Designing a minibinder against an SseB protein N-terminal domain-containing protein

The target was an SseB protein N-terminal domain-containing protein from Microbacterium.

Target sequence: MSDAPVVEIAITRARQRQLTMQTVLWTMAASTLFVPSAEEPGESFANFRPVYFPKGGIEMLAVYSTPAAAGAVSQLAPWMVTLTGSQIVRMMPRDKGLVLNPGSTEGFDIEPEGLKVLREEISVHTS

Starting binder sequence: DEIEKILKSSKSLMEALEKMQKLPSNDELEEYFEVVEKVIERLRKKKGKMSDEEFWKKYIKLN

Structure prediction before any mutation:
């Protein structure tokens, strides 16, 4: 019986120092994730209006492991875009960070420079 | 086994990891994480590495 998303399990184990954070990030990149949008994105994501949380002058893209994890954000951004983590990090603006499951212990944030490193790592084996 | 078949049949590492997350058994999670950590270790040897603790403190914050 499948219970929690694999990325949430990975975060729990990393908090217990049983996995590296790089493993968590690669797991997120391979995961199906949910990005709330204030408008229906349409073709080519022309109307994609994601939610950002501020962190010290940087906007952090809100991403969720399940649709339910979005909670109250769904009221402001009722459209859920389903993308893999790798798709999200490749399409998002380069000056933004990412926060997975804001406010949850099964979440984390990552600043733009960390995302740059992740993009470089996951691109090594593309053919 | 099933994981090795997925690695051989995938065009990229991300494709392989996506397939492994869809395997039907939670018992395979330990094997999945072990594979991912081995791949990461190989990549670090090619390019040098930042320690996980330094990376965590500098760019990632658990909630």
């Amino acid at each position: 019986m499948s219970d929690a998303p694999v990325v949430e399990i990975a975060i729990t184990r990393a908090r217990q120092r049983q996995l590296t954070m790089q493993t968590v990030l690669w797991t997120m990149a391979a995961s199906t994730l949910f990005v709330p949008s204030a408008e229906e994105p349409g073709e080519s994501f022309a109307n994609f209006r994601p939610v950002y949380f501020p962190k010290g002058g940087i906007e952090m893209l809100a991403v969720y492991s399940t649709p339910a994890a979005a909670g109250a954000v769904s009221q402001l951004a009722p459209w859920m875009v389903t993308l893999t983590g790798s798709q999200i990090v490749r399409m998002m603006p380069r000056d933004k960070g990412l926060v997975l499951n804001p406010g949850s212990t099964e979440g984390f944030d990552i600043e733009p420079e960390g995302l740059k490193v992740l993009r470089e790592e996951i691109s090594v084996h593309t053919s | 086994d099933e994981i090795e078949k997925i690695l051989k049949s995938s065009k990229s590492l991300m494709e392989a990891l996506e397939k492994m997350q869809k395997l039907p058994s939670n018992d395979e999670l330990e094997e999945y994480f072990e594979v991912v950590e081995k791949v990461i270790e190989r990549l670090r040897k090619k390019k040098g590495k930042m320690s996980d603790e330094e990376f965590w403190k500098k760019y990632i914050k658990l909630n």

All structures and effects on binding described here came from computational prediction, not laboratory measurement.

For the p.Tyr59Lys variant, the predicted strength of binding grew. Like tyrosine, the binder's Lys59 made a backbone hydrogen bond with target Glu111 and lay against Glu113 and Gly114. It also formed salt bridges with both glutamates, suggesting that a positive charge suited this acidic patch. The variant became the working design.

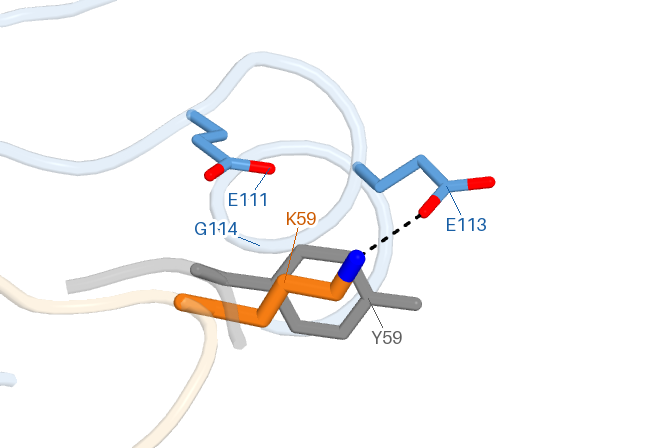
The p.Tyr59Lys change, with the old side chain gray, the new one orange, and target Glu111, Glu113 and Gly114 blue. Only one of the repeated predictions is pictured each time, with dashes for its possible hydrogen bonds; the discussion ignores those that don't recur across predictions.

Given p.Phe33Met/p.Ile40Asn, the binder was expected to bind far worse. Its Phe33 had covered target Val6, Ile9, Ala10, Arg13 and Leu19, and its Ile40 had met target Gln22, Thr23 and Trp26. The variant could not be placed reliably, so lost hydrophobic packing was only a plausible cause. Neither change was kept.

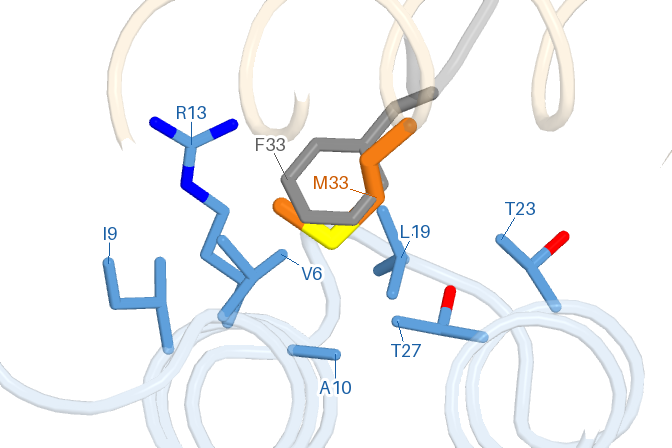
The p.Phe33Met change near target Val6, Ile9, Ala10, Arg13 and Leu19.

Against the target, p.Ile40Val/p.Phe55Thr performed worse than the working design in the predictions and was dropped. The binder's shorter Val40 no longer reached target Thr23, and its Thr55 lost phenylalanine's contacts with target Gly114 and Val117. Either reduction in nonpolar surface could have been responsible.

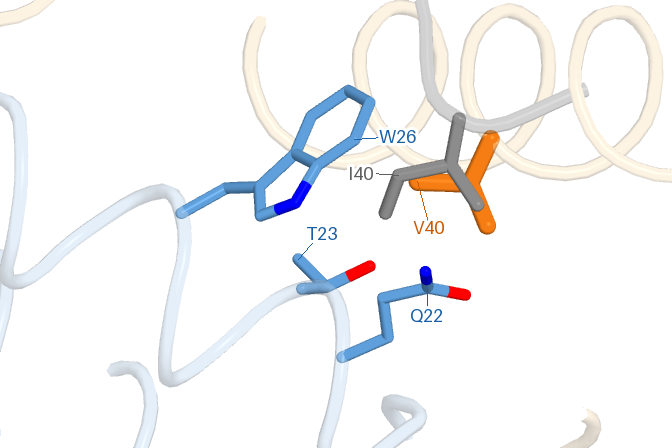
The p.Ile40Val change beside target Gln22, Thr23 and Trp26.

As modelled, p.Leu17Ile/p.Ile40Leu/p.Lys49Phe seemed to bind about as strongly as the working design. The binder's Ile17 added target Ala30, its Leu40 kept isoleucine's partners, and its Phe49 grazed target Glu121. Losses elsewhere, including binder Leu43's packing against target Trp26 and Val124, may have offset any gain. The variant was not adopted.

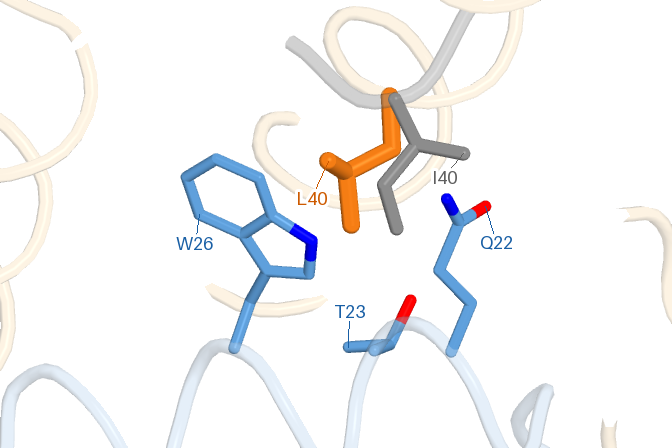
The p.Ile40Leu change beside target Gln22, Thr23 and Trp26.

For p.Arg44Val, the computed strength of binding shrank. The binder's Arg44 had hydrogen-bonded to target Gln22, which the short, nonpolar valine only brushed. Neighboring binder Leu43 also lost target Trp26 and Val124. Reach and polarity appeared useful here, and arginine stayed.

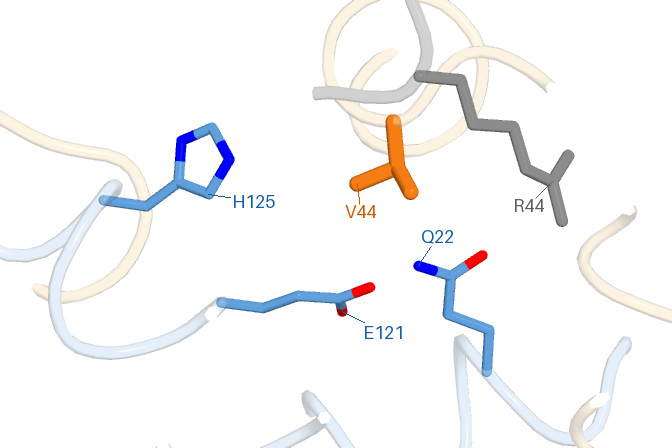
The p.Arg44Val change with target Gln22, Glu121 and His125.

With p.Leu43Asn/p.Lys61Asn, the binder was predicted to bind worse. Its Asn43 and Asn61 gained hydrogen bonds to target His125 and Asp109, respectively. However, leucine's packing against target Trp26, Glu121 and Val124 disappeared, as did the salt bridge from binder Lys59 to target Glu111. The new bonds apparently did not repay these losses, and the pair was discarded.

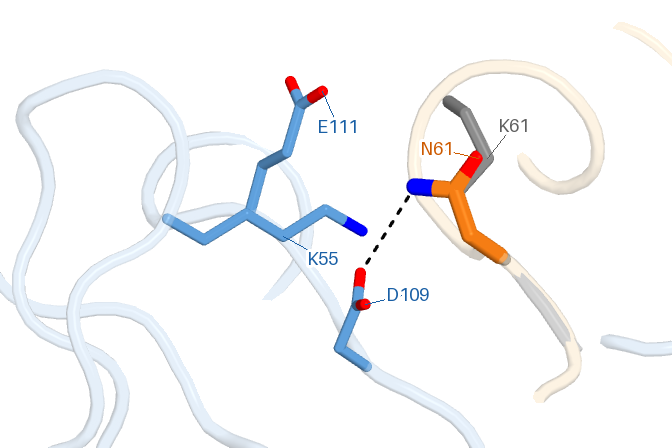
The p.Lys61Asn change with target Lys55, Asp109 and Glu111.

The p.Glu53Asp/p.Lys59Ile variant fell below the working design in predicted binding and was set aside. The binder's shorter Asp53 lost packing against target Met21 and a hydrogen bond to the Gln22 backbone. Its Ile59 touched only target Gly114, giving up the salt bridges and backbone bond. Both changes may have contributed.

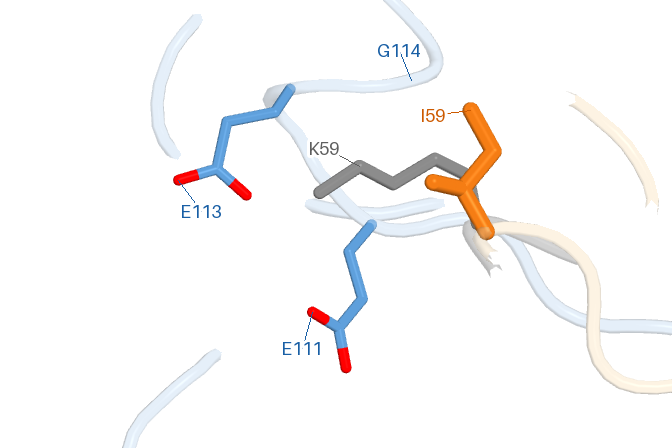
The p.Lys59Ile change beside target Glu111, Glu113 and Gly114.

In the prediction, p.Ser12Asn appeared to bind less strongly than the working design. The binder's Ser12, in a loop, had no stable target contact, and asparagine only skimmed target His125. Binder Leu17 lost target Trp26, but other contacts formed, leaving the cause unclear. Serine was retained.

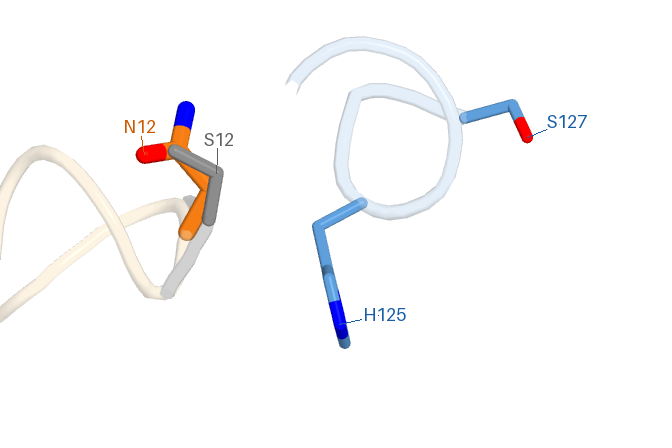
The p.Ser12Asn change near target His125 and Ser127.

For p.Met14Thr/p.Glu18Val/p.Arg42His, predicted binding weakened. The binder's Met14 had spanned target Trp26, Ala29, Ala30, Ser86 and Ile122, whereas threonine reached only Ser86, adding a hydrogen bond there. Binder Val18 hardly met target Ala30, and position 42 had no lasting contact in either form. Reduced packing was a likely cause, and the changes were dropped.

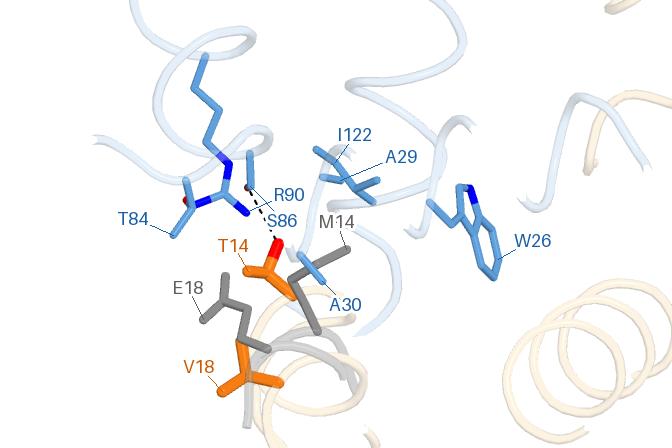
The p.Met14Thr/p.Glu18Val changes with target Trp26, Ala29, Ala30, Ser86 and Ile122.

Given p.Met14Leu/p.Leu29Phe/p.Arg44His, the binder was expected to bind better. Its Leu14 kept methionine's partners except target Ile122, its Phe29 laid a larger nonpolar surface against target Val6 and Ile9, and its His44 preserved the hydrogen bond to target Gln22. Elsewhere, binder Tyr32 regained a hydrogen bond to target Thr27. No single change could be credited, and all three entered the working design.

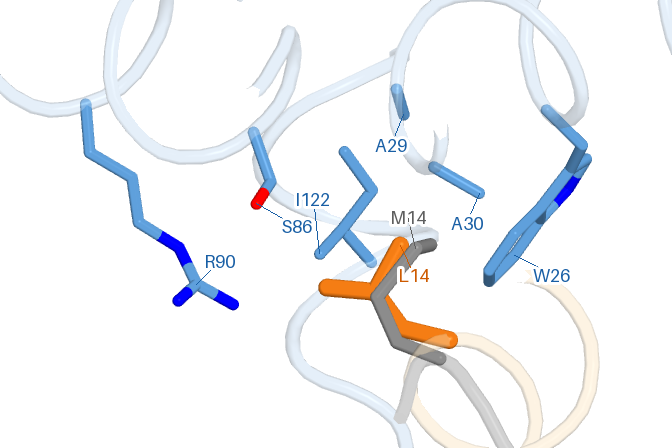
The p.Met14Leu change with target Trp26, Ala29, Ala30, Ser86 and Ile122.

Against the target, p.Glu28Arg/p.Leu43Phe/p.Asp52Tyr was predicted to perform far worse than the working design and was rejected. Binder Tyr52 gained a hydrogen bond to target Glu121, and binder Phe43 grazed target His125. The binder's Arg28 lost glutamate's light contact with target Ile9 and Arg13, perhaps through charge repulsion, and its Phe29 lost target Val6. These shifts did not fully explain so large a decline.

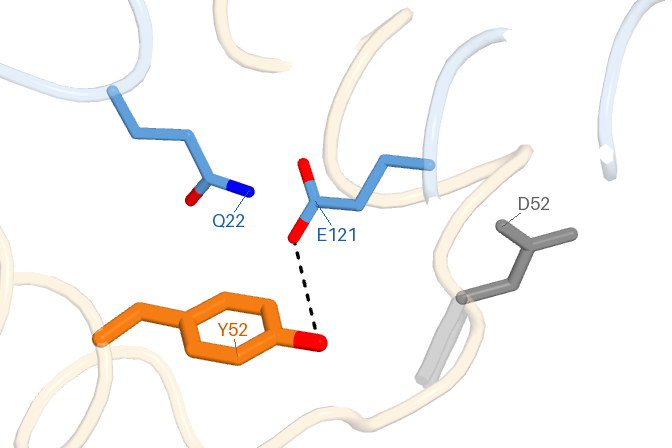
The p.Asp52Tyr change near target Gln22 and Glu121, with the old binder superimposed on the new pose.

The modelled p.Ile40His variant seemed to bind far less strongly than the working design. The binder's His40 still met target Gln22 and Trp26 but lost Thr23. Since this change came alone, it suggested that a polar ring fitted poorly where an aliphatic side chain had packed. Isoleucine stayed.

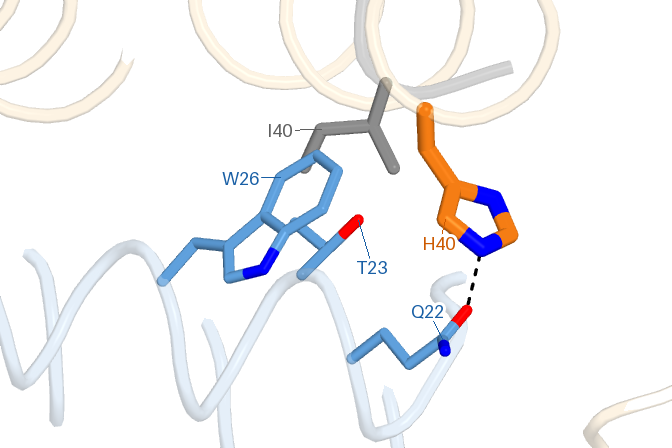
The p.Ile40His change beside target Gln22, Thr23 and Trp26.

For p.Leu17Ile/p.Lys49Phe, the computed strength of binding grew, and both changes joined the working design. The binder's Ile17 kept target Trp26 and added Ala30. In a binder loop, Phe49 settled against target Trp26, Glu121 and Val124, where lysine had made no stable contact, probably burying more nonpolar surface. The pair had earlier brought no gain alongside p.Ile40Leu, but the working design had since changed, so that leucine could not be blamed with certainty.

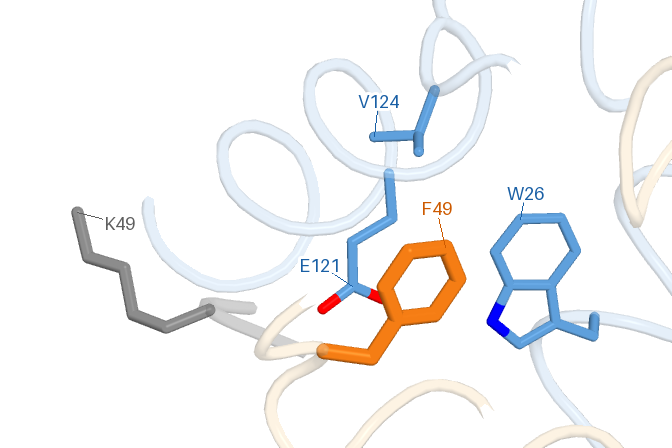
The p.Lys49Phe change near target Trp26, Glu121 and Val124, with the old binder superimposed on the new pose.

With p.Ser12Thr/p.Lys59Leu/p.Ile60Leu, the binder was predicted to bind worse. Its Thr12 remained at the fringe of the interface, its Leu59 lost the salt bridge to target Glu113, and its Leu60 lost target Ile110. The missing charge and altered packing were both plausible causes, and nothing was carried forward.

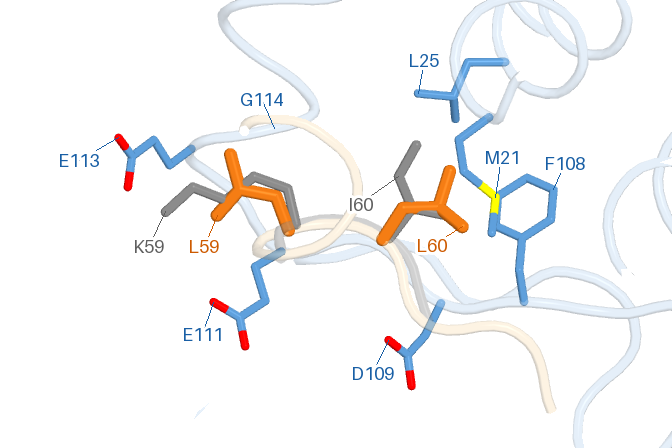
The p.Lys59Leu/p.Ile60Leu changes with target Met21, Leu25, Phe108, Glu111 and Glu113.

The p.Glu41Lys/p.Ile60Leu variant performed worse than the working design in the predictions and was discarded. Binder position 41 had no lasting target contact either way, and binder Leu60 retained target Met21, Leu25, Phe108 and Ile110. Contacts with target Ser86 and Thr126 were lost elsewhere. The result hinted that this strand position preferred β-branched isoleucine, although leucine was never tested alone.

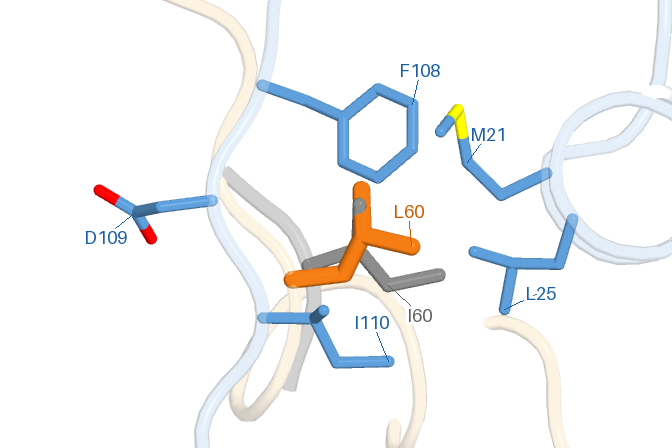
The p.Ile60Leu change with target Met21, Leu25, Phe108 and Ile110.

As modelled, p.Asn26Glu appeared to bind less strongly than the working design and was not kept. Neither residue in this binder loop engaged the target consistently. Binder Ile17 lost target Ala30 and binder Gln21 lost target Val6, but the contacts offered no direct explanation.

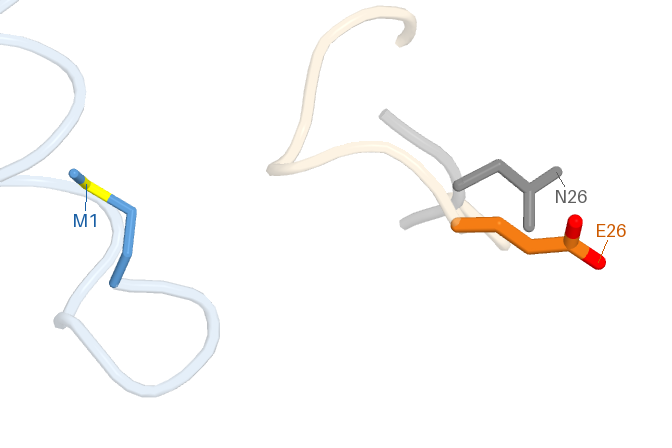
The p.Asn26Glu change with target Met1.

For p.Ile17Tyr/p.Gln21Met/p.Asp27Ile, predicted binding strength shrank sharply, and the variant was rejected. The binder's Ile17 had rested against target Trp26 and Ala30, and its Gln21 had hydrogen-bonded to the backbone of target Thr27, while its Asp27 had no regular partner. Crowding by tyrosine or loss of that bond might have mattered, but no reliable bound arrangement emerged to show it.

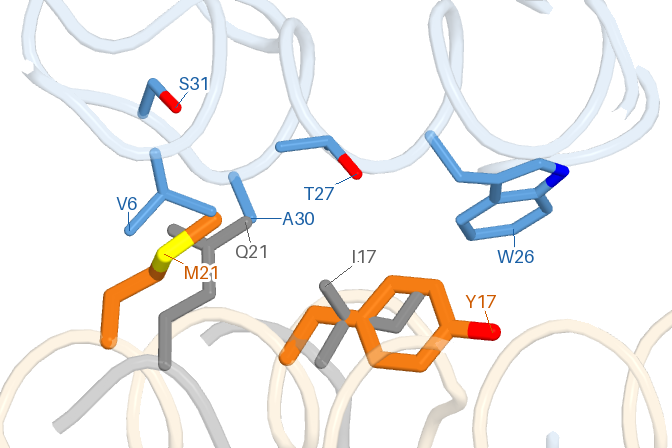
The p.Ile17Tyr/p.Gln21Met changes with target Val6, Trp26, Thr27, Ala30 and Ser31.

The best design overall carried p.Met14Leu/p.Leu17Ile/p.Leu29Phe/p.Arg44His/p.Lys49Phe/p.Tyr59Lys and was predicted to bind far better than the starting binder.

Final binder sequence: DEIEKILKSSKSLLEAIEKMQKLPSNDEFEEYFEVVEKVIERLHKKKGFMSDEEFWKKKIKLN

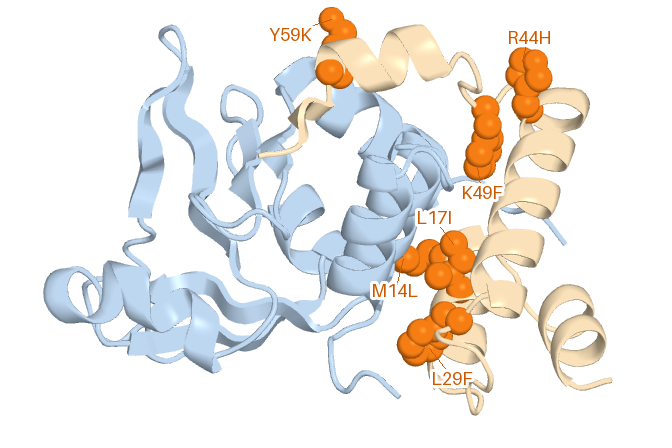
The final complex, with the target pale blue, the binder pale orange, and side chains differing from the start as orange spheres.

The predictions favored broad hydrophobic coverage of this target. Binder Leu13, Ile17, Ile40 and Phe49 surrounded target Trp26, with binder Leu14 nearby on target Ala29 and Ala30. The binder's aromatic Phe29 and Phe33 covered target Val6 and Ile9, its Phe55 and Trp56 met target Val117, and its Ile60 sat among target Met21, Leu25, Phe108 and Ile110.

The favored polar features were a positive binder residue at 59 beside target Glu113, backbone pairing from binder positions 59, 61 and 63, and hydrogen bonds from binder Gln21 and Glu37 to target Thr27 and Thr20. A polar side chain also seemed preferable at binder position 44, although its bond to target Gln22 was absent from the final model. The predictions argued against histidine at binder position 40 and, less certainly because changes came together, against shrinking the hydrophobic anchors or trading their packing for new hydrogen bonds.